# Side-chain swaps in a minibinder against a YokE-like PH domain

The target is a YokE-like PH domain-containing protein from Ruminococcus.

Target sequence: MGMNLFHLTNEAMEQALAKAMMPGDRFSCPVYVSFGRPSVFSSSLSNQYGYAAVTESNCLVVVRYNMLGMKLSSQYYALQDLQSLSVGRGIGSLTSIKLTFAAGTGTEQLHLRVSPKVYMSGLTGQAQNLEGLIDALERWK

Starting binder: SDKAEETFDRQLIAHSRFMATLKAAAEKGDKEGVEFFSKELIKALEANDVDVLEKLAQELVDYYDAKYGQ

Modelled complex:
């Protein structure tokens, strides 16, 4: 119907990730994320955010929204295709996760920025889920 | 550079703060406020200036507190 402005609860995140599951799959360690890279040429309007989680089928699943809260896509990345993983710190308490996956004839890069707490939101457990997500990804490094 | 990383992190925080507060206003049934600040969000994002977005997020918080706070 209209723009969905209410992505910032555990319920909304878990419902979105559940809809993105392949049949019989399950996710764990769900986190709210920002997608993209810093660039002097990028527009704030073109930035994306959404949700990420690991799955029992050993995938990273992502759900993407534009900055107006409209869903753009969902995507599965097989962790067996992971070619590189870099985990670092951003400004303040933000965590930067950079991943490169083999994809057909080339590669696909994914950059997640994750806050352990999103103020004035219904998102709880970001810090614990982020830790679990990193642990799961690092097994495939 | 370091400036680009800082700007990106500030945008994430301000945007998250704005969206959480807008959700709170929507839960109060404030259709007019939600519509107004949604249009202001588009303008702030088009300005591509994190100072503008941070100021807008604070304005929405102040609006919410004035209308729904004690």
């Amino acid at each position: 119907m209209g723009m969905n402005l209410f992505h910032l609860t555990n319920e909304a995140m878990e419902q979105a990730l559940a809809k993105a599951m392949m049949p019989g799959d399950r996710f764990s360690c769900p986190v709210y994320v920002s997608f993209g890279r810093p660039s002097v040429f990028s527009s704030s309007l073109s930035n994306q955010y959404g949700y990420a989680a690991v799955t029992e089928s050993n995938c990273l699943v992502v759900v993407r929204y534009n900055m107006l809260g409209m869903k753009l896509s969902s995507q599965y990345y097989a962790l067996q295709d992971l070619q590189s993983l870099s985990v670092g710190r951003g400004i303040g308490s933000l965590t930067s996760i950079k991943l490169t996956f083999a994809a057909g004839t080339g590669t696909e890069q994914l950059h997640l920025r994750v806050s352990p707490k999103v103020y004035m939101s219904g998102l709880t457990g970001q810090a614990q889920n982020l830790e679990g997500l990193i642990d799961a990804l690092e097994r495939w490094k | 550079s370091d400036k680009a990383e800082e700007t990106f992190d500030r945008q994430l925080i301000a945007h998250s703060r704005f969206m959480a507060t807008l959700k709170a206003a929507a839960e109060k049934g404030d259709k007019e406020g939600v519509e107004f600040f949604s249009k202001e969000l588009i303008k702030a994002l088009e300005a591509n200036d994190v100072d503008v977005l941070e100021k807008l997020a604070q304005e929405l918080v102040d609006y919410y507190d004035a209308k729904y706070g004690q």

Every structure here is a computer model, and every effect on binding is predicted from those models rather than measured.

## 1. Glu6Asp

Glu6, in the binder's first helix, grazes target Ile91. Is predicted binding enhanced by Glu6Asp? No, it is diminished. The variant cannot be placed reliably on the target, so contacts offer no explanation, and the starting design remains the incumbent.

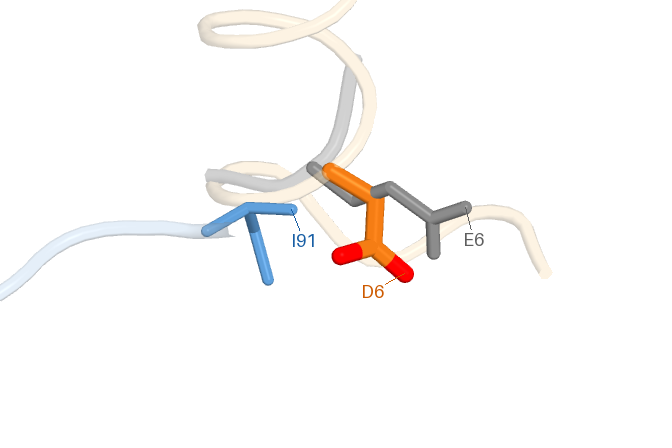
Glu6Asp is laid onto the earlier pose near target Ile91, with the old side chain gray, the new one orange and the target blue. Throughout, dashed lines are the polar contacts of just the one model drawn; the text follows the consensus of the predictions, so the two can differ.

## 2. His15Phe and Leu22Met

Binder His15 lies against target Tyr49 and Met67 and hydrogen-bonds to the latter's backbone, while binder Leu22 meets target Leu5. Gain, loss or no change from His15Phe with Leu22Met? A predicted loss. No trustworthy pose emerges. Phenylalanine cannot make that hydrogen bond, but either swap could be responsible.

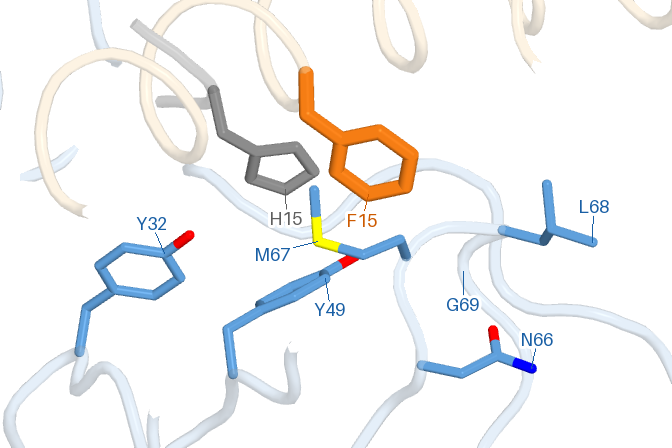
His15Phe is shown near target Tyr32, Tyr49 and Met67.

## 3. Asp9Val and Leu12Thr

Binder Asp9 forms a salt bridge with target Arg113, hydrogen-bonds to the backbone of target Ile91, and touches Ile91 and Leu94. Binder Leu12 rests on target Ser34 and Leu94. Do Asp9Val and Leu12Thr weaken binding? No, predicted binding looks unaffected. Yet the valine has no stable contact and the threonine only brushes target Tyr32, so the contacts leave this tie unexplained.

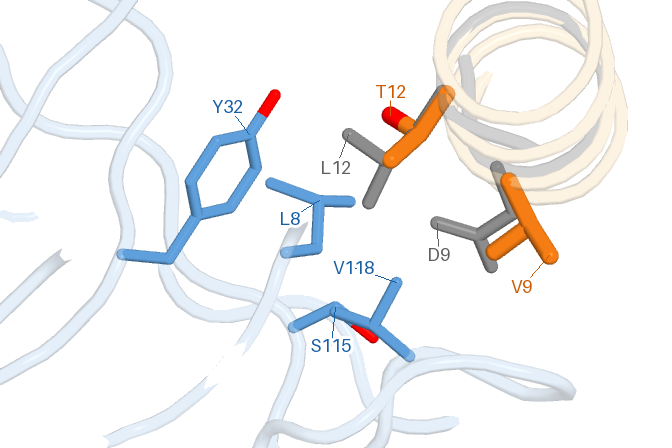
Asp9Val and Leu12Thr appear near target Leu8, Tyr32, Ser115 and Val118, with the old binder laid onto the new pose.

## 4. Gln11Thr

Binder Gln11 hydrogen-bonds to target Ser44 and Asn47 and leans on target Met67. Any binding penalty from Gln11Thr? None is predicted, and no bonus either. Threonine scarcely reaches Asn47 and Met67, suggesting that those hydrogen bonds add little here.

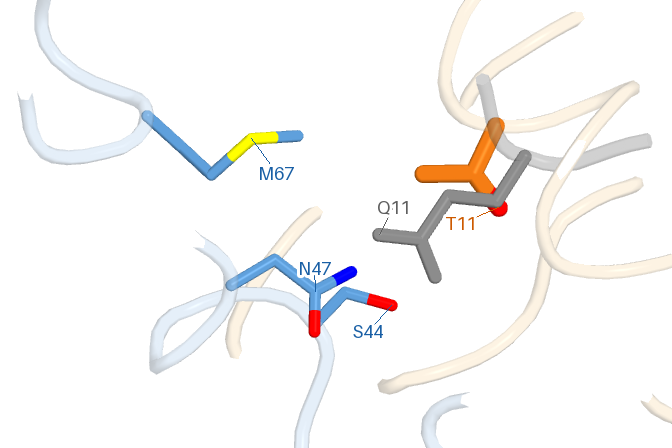
Gln11Thr is shown with target Ser44, Asn47 and Met67.

## 5. Ser16Tyr

Binder Ser16 lightly contacts target Leu8, Tyr32, Val118 and Tyr119. Does Ser16Tyr enhance binding? No, the model has it diminished. Tyrosine may be too bulky for the space, though without a dependable pose that remains a guess.

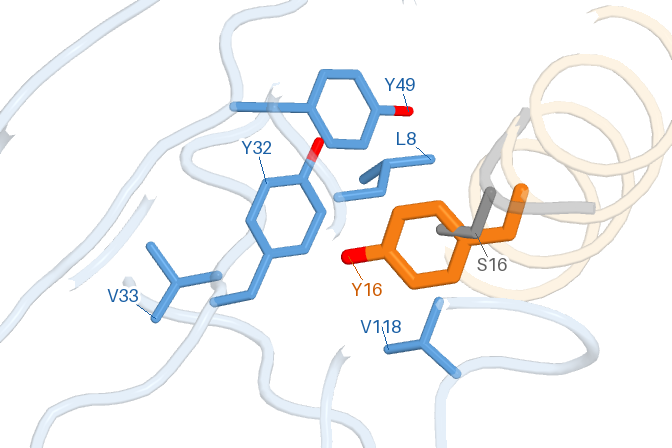
Ser16Tyr is shown near target Leu8, Tyr32 and Val118.

## 6. Lys23Met

Binder Lys23 lies against target Phe6 and Thr9. Gain, loss or no change from Lys23Met? Essentially no predicted change. Methionine settles against target Leu5, Phe6 and Leu8, but binder Met19 loses Leu5, perhaps cancelling any benefit. The starting design is still the incumbent.

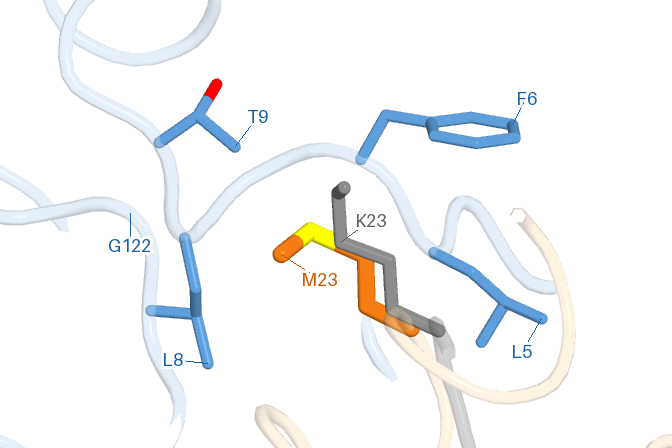
Lys23Met is shown with target Leu5, Phe6, Leu8 and Thr9.

## 7. Leu12Phe

Binder Leu12 faces the target's strands at Ser34 and Leu94. Does Leu12Phe weaken binding? No, it greatly strengthens predicted binding. The ring keeps both contacts and adds target Tyr32, Val33, Arg113 and Val114, probably filling space that leucine leaves empty. Binder Phe8 also gains packing against target Asn47, and binder Ser16 against target Tyr32. This design becomes the incumbent.

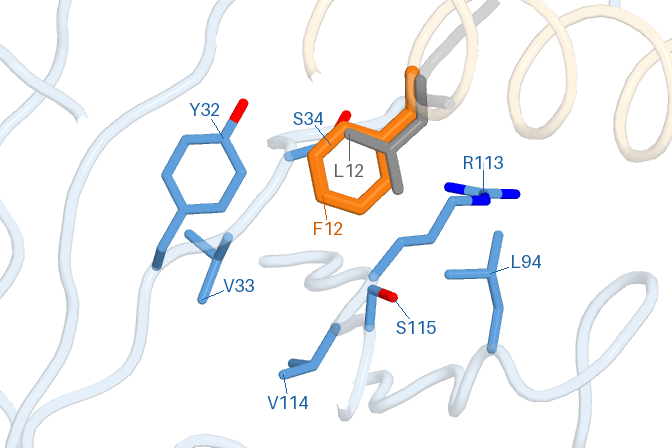
Leu12Phe is shown among target Tyr32, Val33, Ser34, Leu94, Arg113 and Val114.

## 8. His15Tyr and Ser16Phe

Binder His15 engages target Tyr49 and Met67, and binder Ser16 now hydrogen-bonds to target Tyr32. Any penalty from His15Tyr with Ser16Phe? Yes, a large computed penalty. Tyrosine preserves the histidine's contacts. Phenylalanine touches target Leu8, Tyr32, Ser115, Val118 and Leu123 but gives up the hydrogen bond, while binder Phe8, Leu45 and Tyr64 lose contacts. Crowding at position 16 would also fit design 5, although these paired swaps cannot be separated.

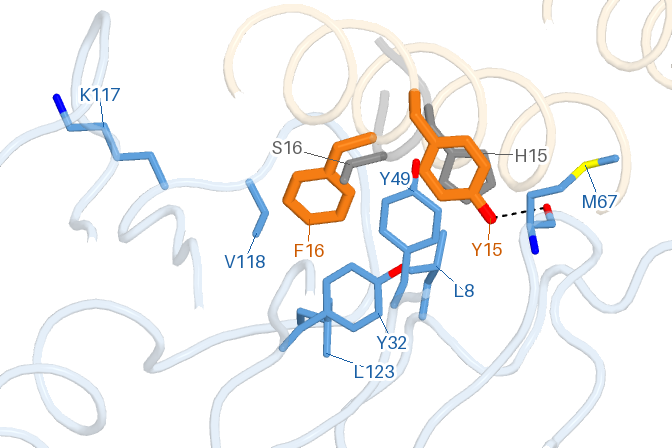
His15Tyr and Ser16Phe are shown near target Leu8, Tyr32, Tyr49, Met67 and Val118.

## 9. Arg17Thr and Ala24Lys

Binder Arg17 and Ala24 skim a target loop, at Tyr119 and Met120 respectively. Is predicted binding enhanced by Arg17Thr with Ala24Lys? Yes, enhanced. Threonine still only skims Tyr119, while lysine lies against Met120. Its long hydrocarbon stem may suit methionine, but neither swap is tested alone. Both join the incumbent.

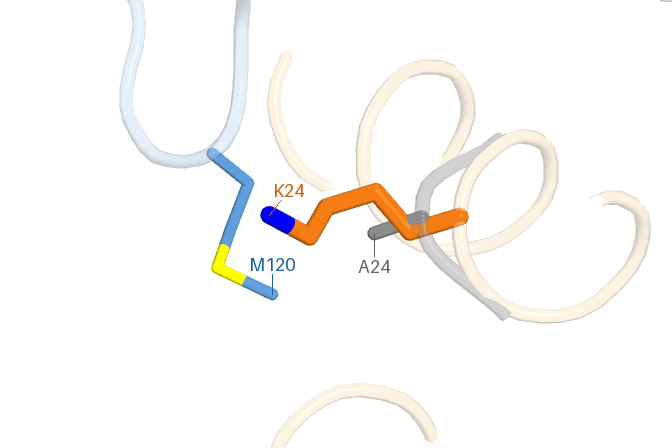
Ala24Lys is shown beside target Met120.

## 10. Ala4Glu

Binder Ala4 has no lasting contact with the target. Gain, loss or no change from Ala4Glu? No appreciable change is predicted. Glutamate finds no partner either, and presumably faces solvent. The swap is not kept.

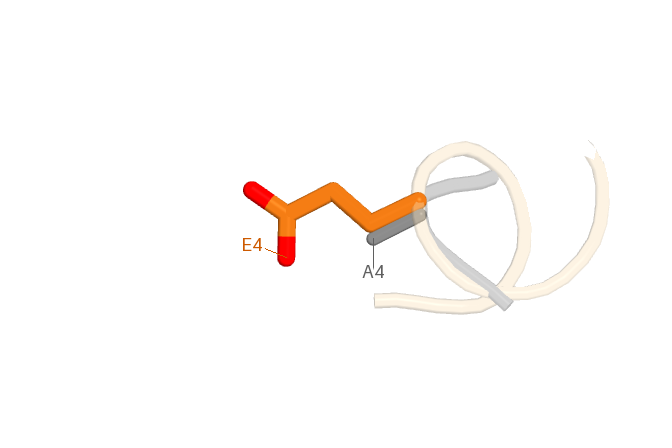
Ala4Glu is shown with no target residue close enough to draw.

## 11. Phe12Asn

Binder Phe12 spans the target's strands around Tyr32, Leu94 and Arg113. Does Phe12Asn weaken binding? Yes, predicted binding falls sharply. Asparagine retains only target Ser34, and binder Ser16 loses its hydrogen bond to target Tyr32. A small polar group apparently cannot replace the ring's broad packing.

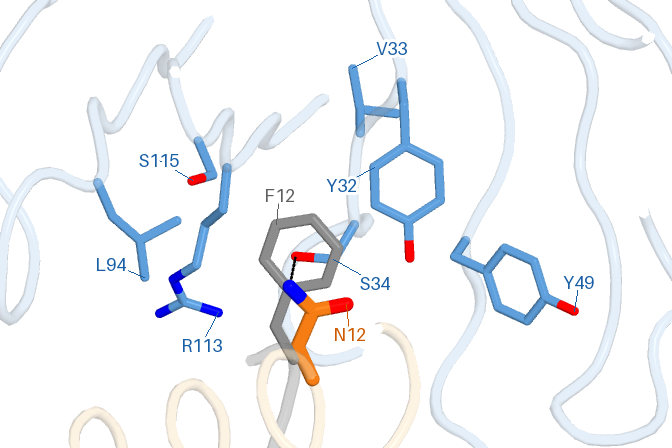
Phe12Asn is shown near target Tyr32, Ser34, Leu94 and Arg113.

## 12. Asp9Leu

Binder Asp9 still holds target Arg113 and the backbone of target Ile91. Any penalty from Asp9Leu? Yes, a heavy one in the model. Leucine touches target Ile91 and Leu94 but forms neither salt bridge nor hydrogen bond, and binder Phe12 and Ile13 lose packing. The polar links seem important in this incumbent. Design 3 drops them without cost, but it has threonine at position 12 and may sit differently.

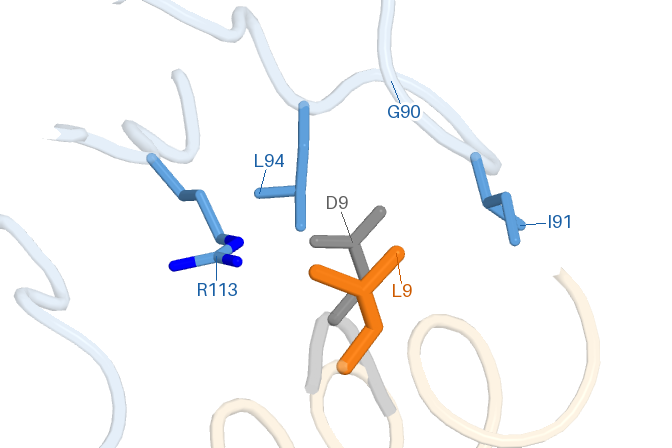
Asp9Leu is shown with target Gly90, Ile91, Leu94 and Arg113.

## 13. Asp9Asn and Thr21Ile

Binder Asp9 pairs with target Arg113, and binder Thr21 touches target Met120. Is binding enhanced by Asp9Asn with Thr21Ile? No, it is predicted to diminish. Asparagine hydrogen-bonds to Arg113 but lacks the salt bridge and the bond to target Ile91. Isoleucine adds target Tyr119, which binder Val61 loses. The missing charge is a plausible cause, though Thr21Ile may contribute.

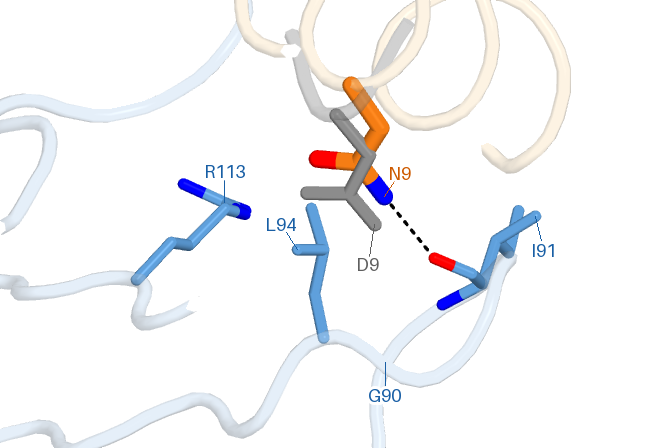
Asp9Asn is shown with target Gly90, Ile91, Leu94 and Arg113.

## 14. Asp65Lys

Asp65, in the binder's third helix, makes no consistent target contact. Gain, loss or no change from Asp65Lys? A predicted gain. Lysine hydrogen-bonds to target Tyr119, probably thanks to its longer reach, though the reversed charge may matter too. The incumbent takes on this swap.

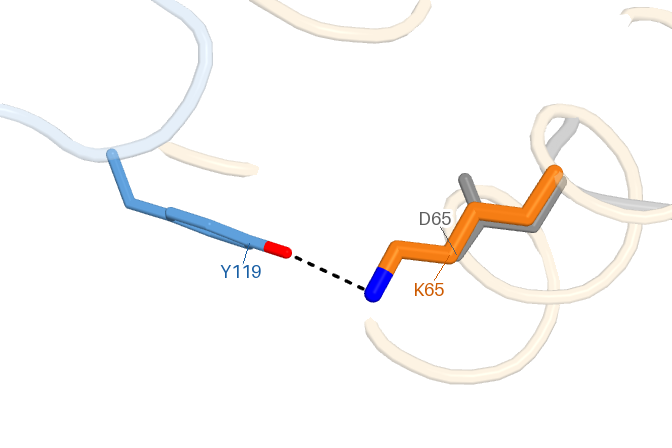
Asp65Lys is shown beside target Tyr119.

## 15. Ala20Ile and Lys23Glu

Binder Ala20 nestles against target Met120 and Ser121, and binder Lys23 now hydrogen-bonds to target His7. Do Ala20Ile and Lys23Glu weaken predicted binding? Yes, they do. Isoleucine adds target Leu8, but glutamate loses His7, and binder Phe12, Thr17 and Thr21 shed contacts. Either the added bulk or the lost bond could be responsible.

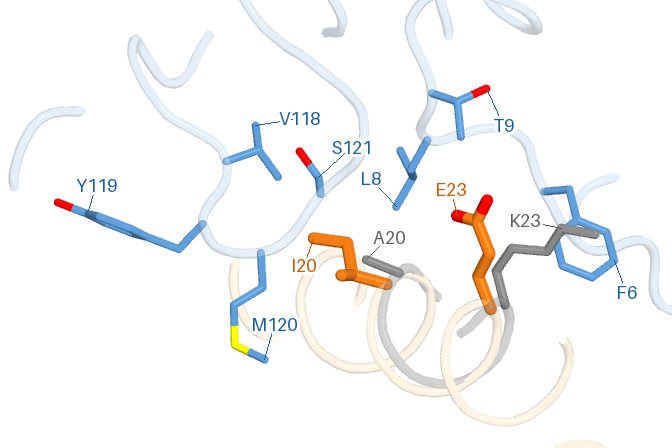
Ala20Ile and Lys23Glu are shown near target Phe6, Leu8, Met120 and Ser121.

## 16. Ala20Thr

Binder Ala20 again starts against target Met120 and Ser121. Any penalty from Ala20Thr? Yes, a predicted penalty. Threonine keeps both contacts and new hydrogen bonds appear elsewhere, but binder Thr17 and Thr21 lose their packing on that loop, and binder Lys23 its bond to target His7. As in design 15, a branched side chain may nudge the helix away.

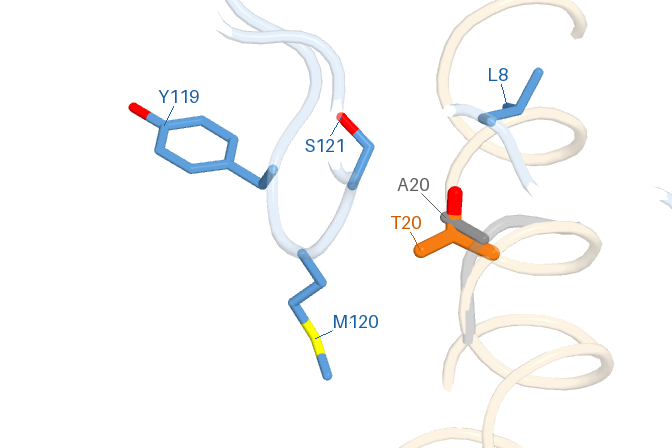
Ala20Thr is shown with target Leu8, Tyr119, Met120 and Ser121.

## What does this target want from a binder?

Design 14 ranks best, carrying Leu12Phe, Arg17Thr, Ala24Lys and Asp65Lys, and is predicted to bind far better than the start.

Final binder: SDKAEETFDRQFIAHSTFMATLKKAAEKGDKEGVEFFSKELIKALEANDVDVLEKLAQELVDYYKAKYGQ

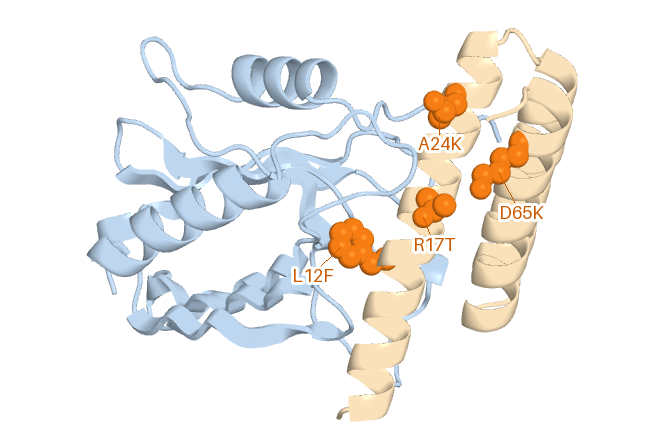
The final complex is shown with the target pale blue, the binder pale orange and side chains that differ from the start as orange spheres.

The predictions favor an interface carried by the binder's first helix. They prefer an aromatic ring at position 12, spread across the target's strands, and alongside it an aspartate at position 9 to engage target Arg113 and the Ile91 backbone. At the target's Tyr119 and Met120 loop, they favor binder Lys65, along with Thr17 and Lys24 as a pair.

Binder positions 4, 11 and 23 tolerate the single swaps tried, while His15 is never varied alone. The models argue for keeping serine at 16 and alanine at 20, and for avoiding extra bulk at either, a small polar replacement for Phe12, or an uncharged residue at 9 once that ring is in place.